# Side-chain replacements in a minibinder for ribosome-binding factor A

The starting design was a 74-residue minibinder that laid two helices across ribosome-binding factor A from Acholeplasmataceae.

Target sequence: MSISLERLQSLFLRELAVIVNKDRKIKGQMYFNITEVRITKDRSIATIFYTILSDEKEDLERANEILNSLNKQIRLELSKKVRDIRRMPELKFKYDDTLAYGNKIDKILKELNTKTE

Starting binder sequence: SEEELAMAKEELEFFEKWYELYKDLVKKTEEILRKARAQGNEELVKEAQEDYEELMWLYNFYKEKRDEAKAKLA

Binder helix 1 ran from the target's loop and strand residues Y31, N33 and L53 to its C-terminal helix, around I105, L109 and L112. Helix 2 returned past target Y101 and along the target's N-terminal helix, from S10 to V18.

Each round altered the baseline, meaning the best design so far. All structures and outcomes came from computation, not from experiment.

## Round 1: K to F at position 28, L to K at position 44

Predicted affinity fell sharply. Binder position 28 gave up its salt bridge to target D106 for broader nonpolar contact, while position 44 traded packing against target L112 for a salt bridge to E111. The binder also shifted, so the new contacts were not simple additions. Neither replacement was kept.

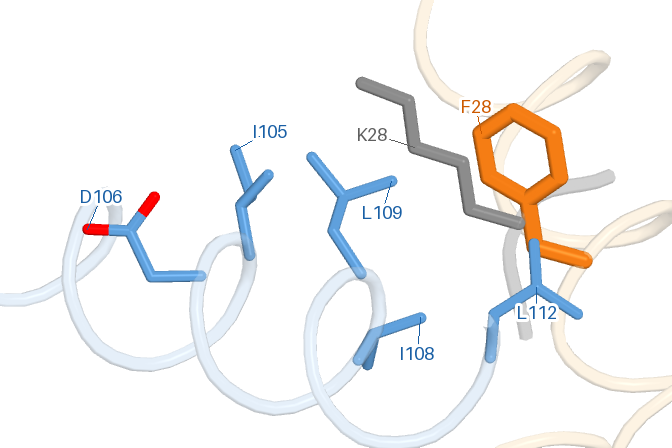
K to F at position 28, with the old side chain gray, the new one orange, and target residues including D106, L109 and L112 blue. Throughout, dashed lines are the polar contacts of just the one model drawn; a bond that most other predictions lack is treated as absent in the text.

## Round 2: E to R at position 3, L to F at position 25

The pair ranked far lower and was dropped. Binder E3 had formed a salt bridge with target K27, and binder L25 had rested against target G102 and I105. The variant could not be placed reliably. Charge repulsion at position 3 was a possible cause, but neither replacement was tested alone.

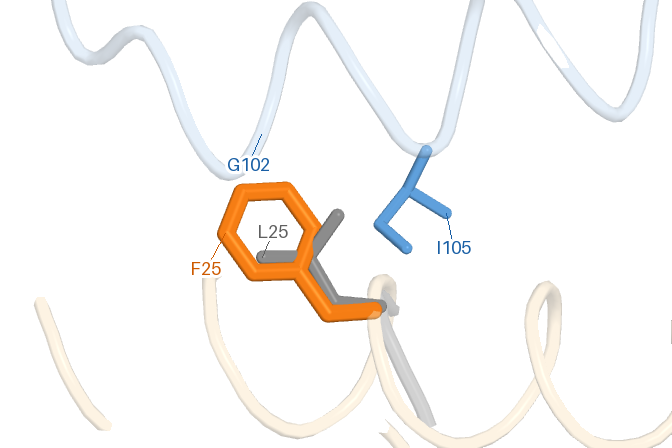
L to F at position 25, overlaid on the baseline pose beside target G102 and I105.

## Round 3: W to H at position 57

The calculation strongly disfavored this replacement. Binder W57 had lain against target R14 and A17, and with histidine no dependable binding arrangement emerged. The smaller, more polar ring probably covered that helix less well. Tryptophan stayed.

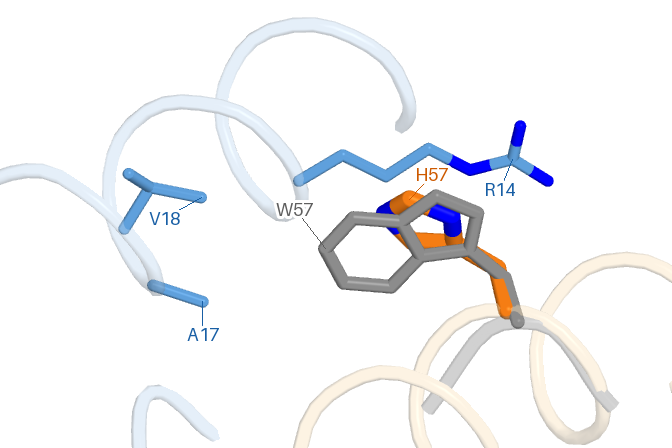
W to H at position 57, overlaid on the baseline pose near target R14, A17 and V18.

## Round 4: L to Y at position 25

Predicted affinity rose, and the variant became the baseline. Tyrosine touched the same target residues as leucine, G102 and I105. Around it, target I105 gained contact with binder K28 and I32 and lost it with binder D51 and L55. Glycine leaves a helix backbone exposed, so a flat ring may have fitted well over target G102.

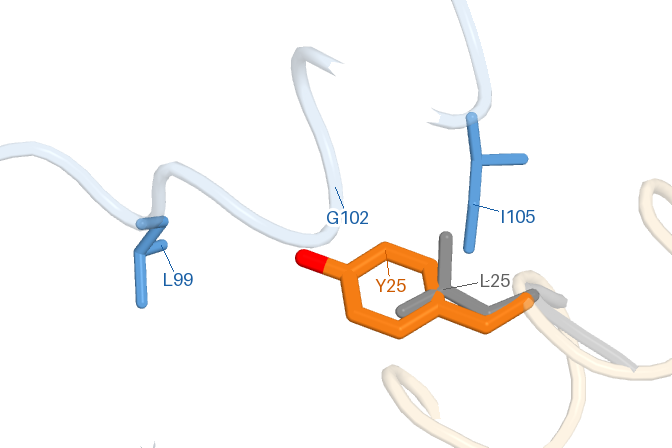
L to Y at position 25, with target L99, G102 and I105.

## Round 5: L to F at position 44, E to D at position 54

Predicted binding was greatly reduced, and the baseline stood. Both positions kept their target partners: I108 and L112 for position 44, S10 and R14 for position 54. However, the shorter aspartate no longer packed against S10, and losses elsewhere included the salt bridge from binder E47 to target K104. Either size change could have disturbed the fit.

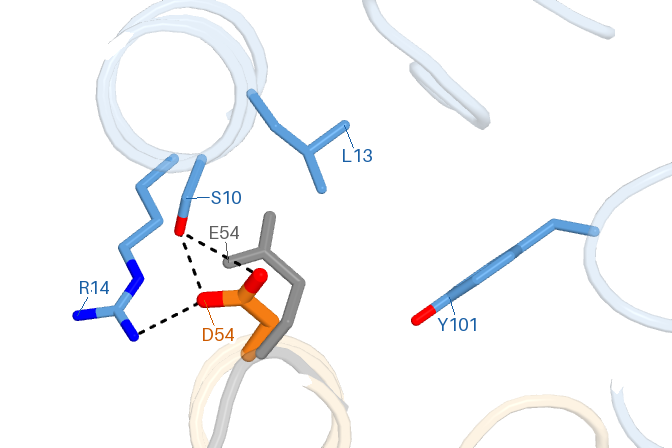
E to D at position 54, with target S10, L13 and R14.

## Round 6: W to K at position 18, Y to K at position 22

This variant ranked far below the baseline and was discarded. Binder W18 had covered target N33, T51 and L99, while binder Y22 had hydrogen-bonded to N33. With two lysines, the modelled placement became uncertain. Flexible, charged chains were probably poor substitutes for rings on this uncharged patch.

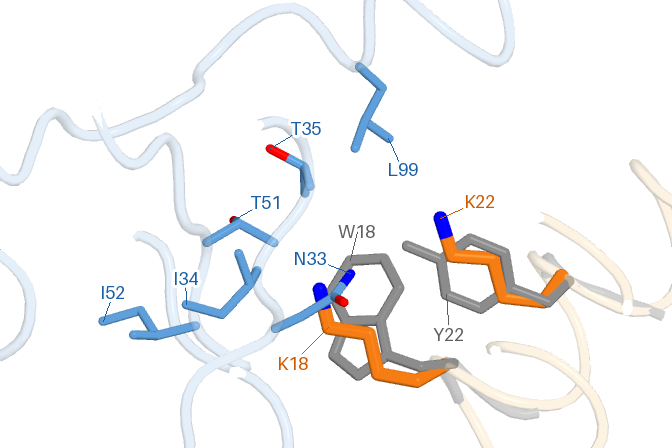
W to K at position 18 and Y to K at position 22, overlaid on the baseline pose near target N33, T51 and L99.

## Round 7: E to A at position 13, Y to K at position 22

Predicted affinity was much lower, so both replacements were rejected. The alanine only grazed target L53, where glutamate had packed. The lysine lost tyrosine's hydrogen bond to target N33 and hardly reached the strand. A second setback involving lysine here suggested that binder Y22 mattered, although neither round isolated it.

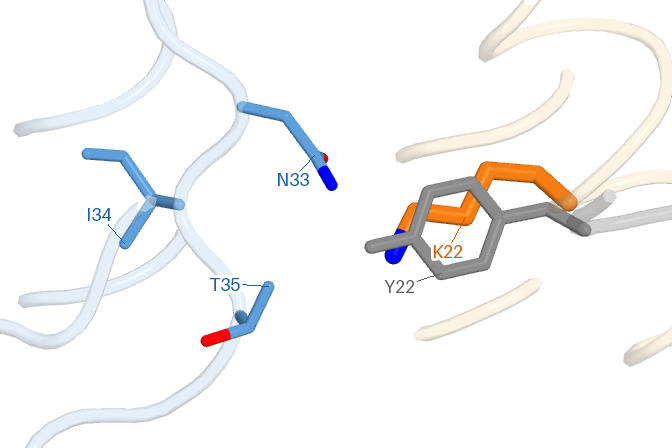
Y to K at position 22, with target N33, I34 and T35.

## Round 8: E to L at position 54, K to M at position 65

The calculation favored this pair, and both were carried forward. Leucine exchanged glutamate's hydrogen bond to target S10 and salt bridge to R14 for packing against target L13 and R14. Methionine reached target K22, where the old lysine had made no lasting contact. Arginine and lysine have hydrocarbon stems that can accept nonpolar partners, which may explain the gain, though each replacement's share was unknown.

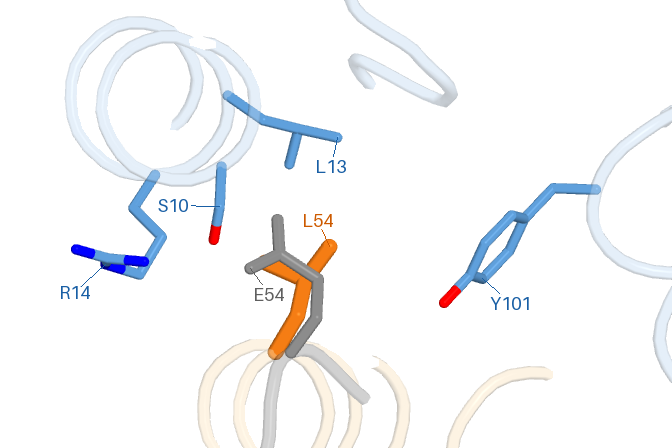
E to L at position 54, with target S10, L13 and R14.

## Round 9: F to W at position 14

Predicted affinity fell steeply, and phenylalanine was retained. Tryptophan met the same target residues, Y31, F32, N33, I52 and L53, and only the contact between binder E13 and target L53 disappeared. The contacts did not explain so large a drop.

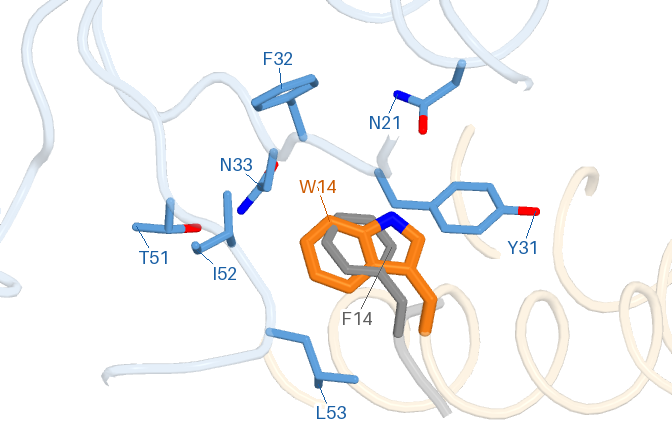
F to W at position 14, with target Y31, F32, N33 and L53.

## Round 10: E to Y at position 13, F to L at position 15

These replacements ranked much lower and were set aside. Position 13 lost its hold on target L53, and position 15 on target N21 and Y31. Between them, binder F14 lost target F32 and N33, suggesting that the disturbance spread through the neighboring packing.

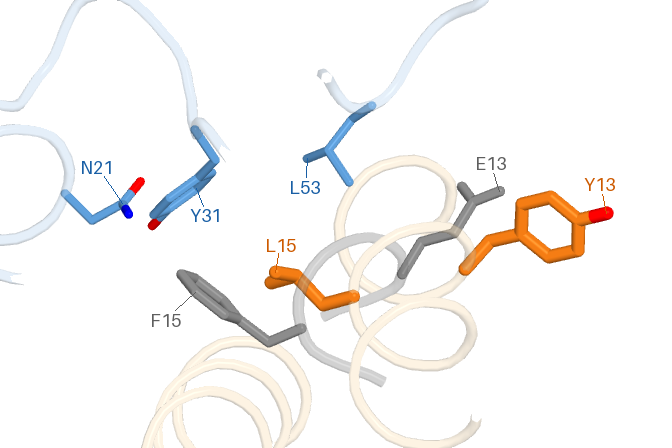
E to Y at position 13 and F to L at position 15, with target N21, Y31 and L53.

## Round 11: K to I at position 17, I to L at position 32

Predicted binding was reduced, leaving the baseline in place. The new isoleucine packed against target L53, which lysine had only brushed, and position 32 still met target I108, L109 and L112. Binder E47 lost its salt bridge to target K104, but the local contacts offered no clear cause.

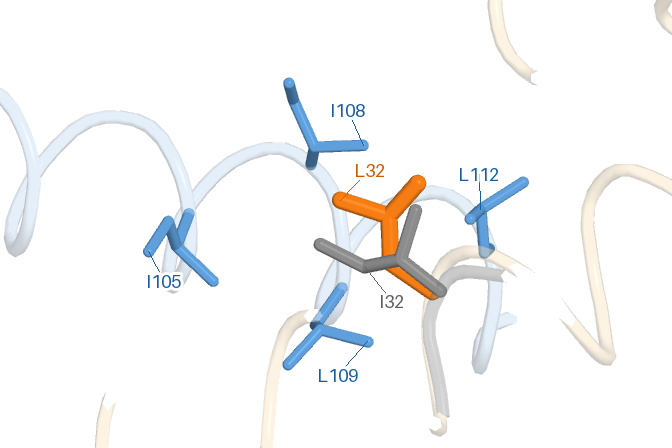
I to L at position 32, with target I108, L109 and L112.

## Round 12: E to F at position 11, W to Y at position 57

The pair was heavily disfavored by the calculation and was not kept. Phenylalanine still touched target Y31 but could not make glutamate's hydrogen bond to it. At position 57, tyrosine kept target R14 and lost V18. As with histidine, the ring may have been too small, although the missing hydrogen bond could also have been responsible.

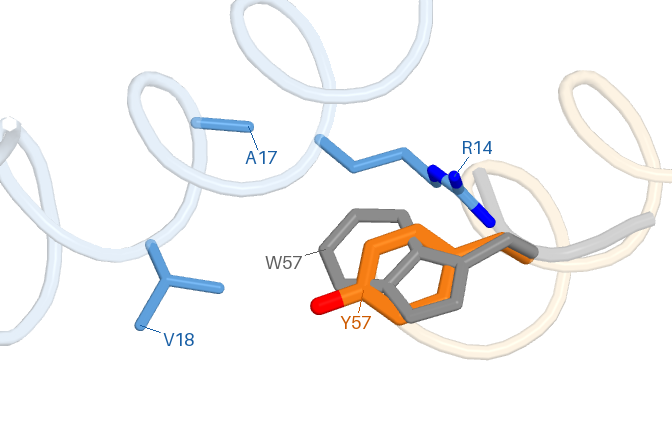
W to Y at position 57, with target R14, A17 and V18.

## Round 13: W to F at position 18, L to N at position 55

Predicted affinity was higher, and both replacements entered the baseline. Phenylalanine kept target N33 while giving up T51 and L99. Asparagine turned a nonpolar contact with target Y101 into a hydrogen bond. Elsewhere, binder K17 gained target L53 and binder I32 regained target I105, while binder D51 lost its salt bridge to target K104. The hydrogen bond, an easier fit for the smaller ring, or both may have helped.

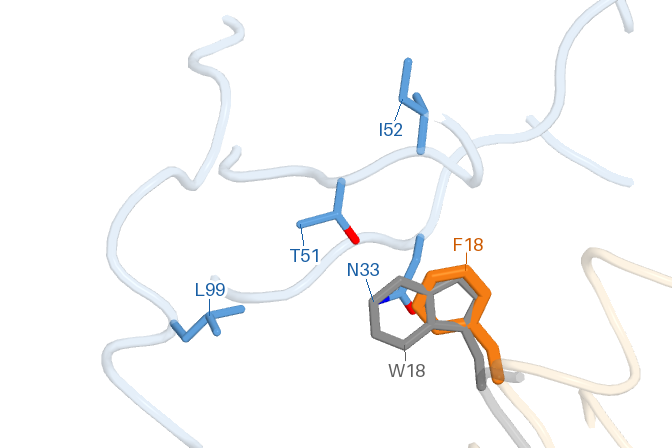
W to F at position 18, with target N33, T51 and L99.

## Round 14: F to M at position 14, E to W at position 47

A large fall in predicted affinity followed, and the baseline held. Methionine kept target Y31 and L53 but lost F32 and N33. Tryptophan replaced the salt bridge to target K104 with packing against K104 and I108. Together with round 9, this hinted that position 14 suited phenylalanine's shape, though the lost charge pair was another candidate.

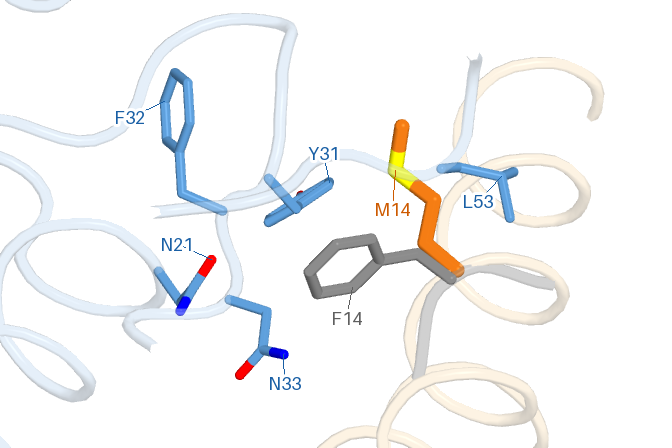
F to M at position 14, with target Y31, F32, N33 and L53.

## Round 15: E to K at position 50

Predicted binding was essentially unchanged, and the replacement was not adopted. Glutamate had lacked a stable partner, whereas lysine formed a salt bridge with target E6. Competition from water may have left that bridge with little net benefit.

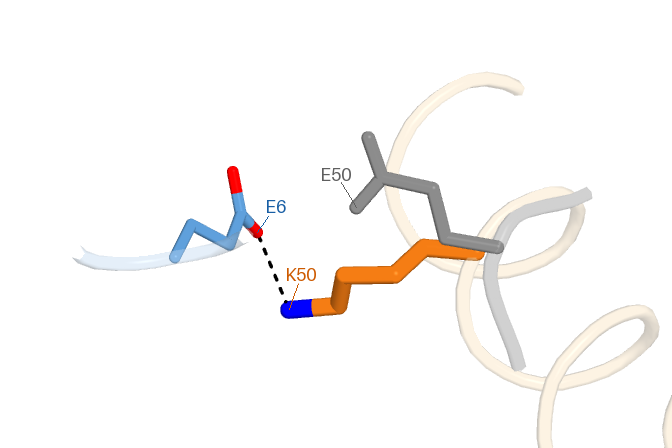
E to K at position 50, with target E6.

## Round 16: K to R at position 63

The variant ranked about level with the baseline, which was kept. Neither side chain engaged the target consistently and the charge was conserved, so the interface probably changed little.

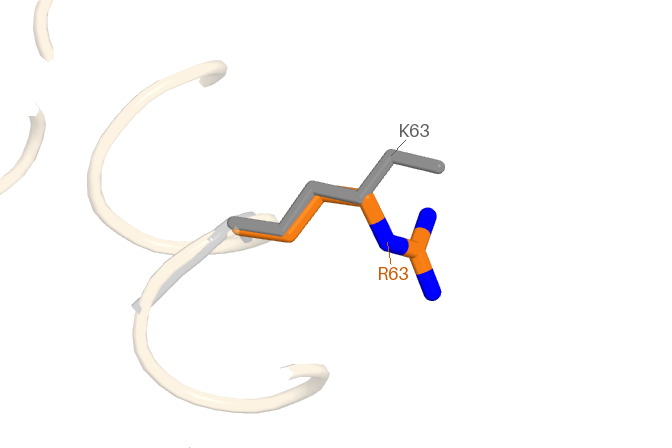
K to R at position 63, with no target residue near enough to be drawn.

## The final design

The best design was the baseline set in round 13. It carried L to Y at position 25, E to L at position 54, K to M at position 65, W to F at position 18 and L to N at position 55. It ranked far higher than the start, and its interface was predicted with confidence.

Final binder sequence: SEEELAMAKEELEFFEKFYELYKDYVKKTEEILRKARAQGNEELVKEAQEDYELNMWLYNFYKEMRDEAKAKLA

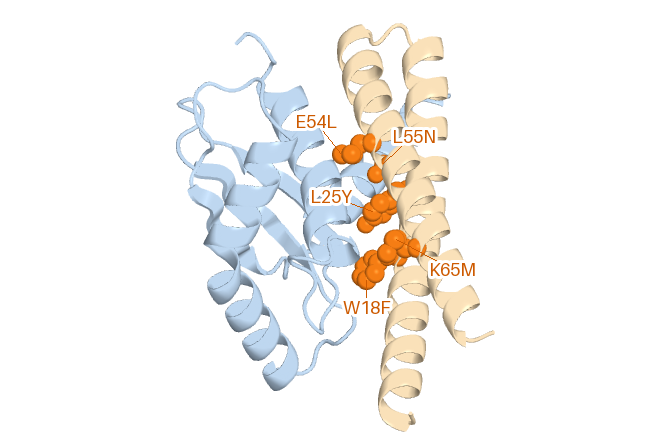
The final complex, with the target pale blue, the binder pale orange and the side chains that differ from the start as orange spheres.

## What this target wants from a binder

On helix 1, the predictions favored aromatic binder residues F14, F15, F18 and Y22 around target Y31 and N33, with hydrogen bonds from binder E11 and Y22. Against the target's C-terminal helix, they favored binder Y25, accompanied by aliphatic I32 and L44 and by salt bridges from K28 and E47.

On helix 2, they favored the large ring of binder W57 amid nonpolar L54, L58, F61 and M65, along with a hydrogen bond from binder N55 to target Y101. Single replacements supported the choices at positions 14, 25 and 57, while the rest depended on paired replacements or contacts alone.

The predictions argued against resizing binder F14 or shrinking W57 and, less certainly, against lysine at positions 18 and 22 or aromatic rings in place of the charged residues at 11, 13, 28 and 47. An extra salt bridge from position 50 brought no clear predicted gain.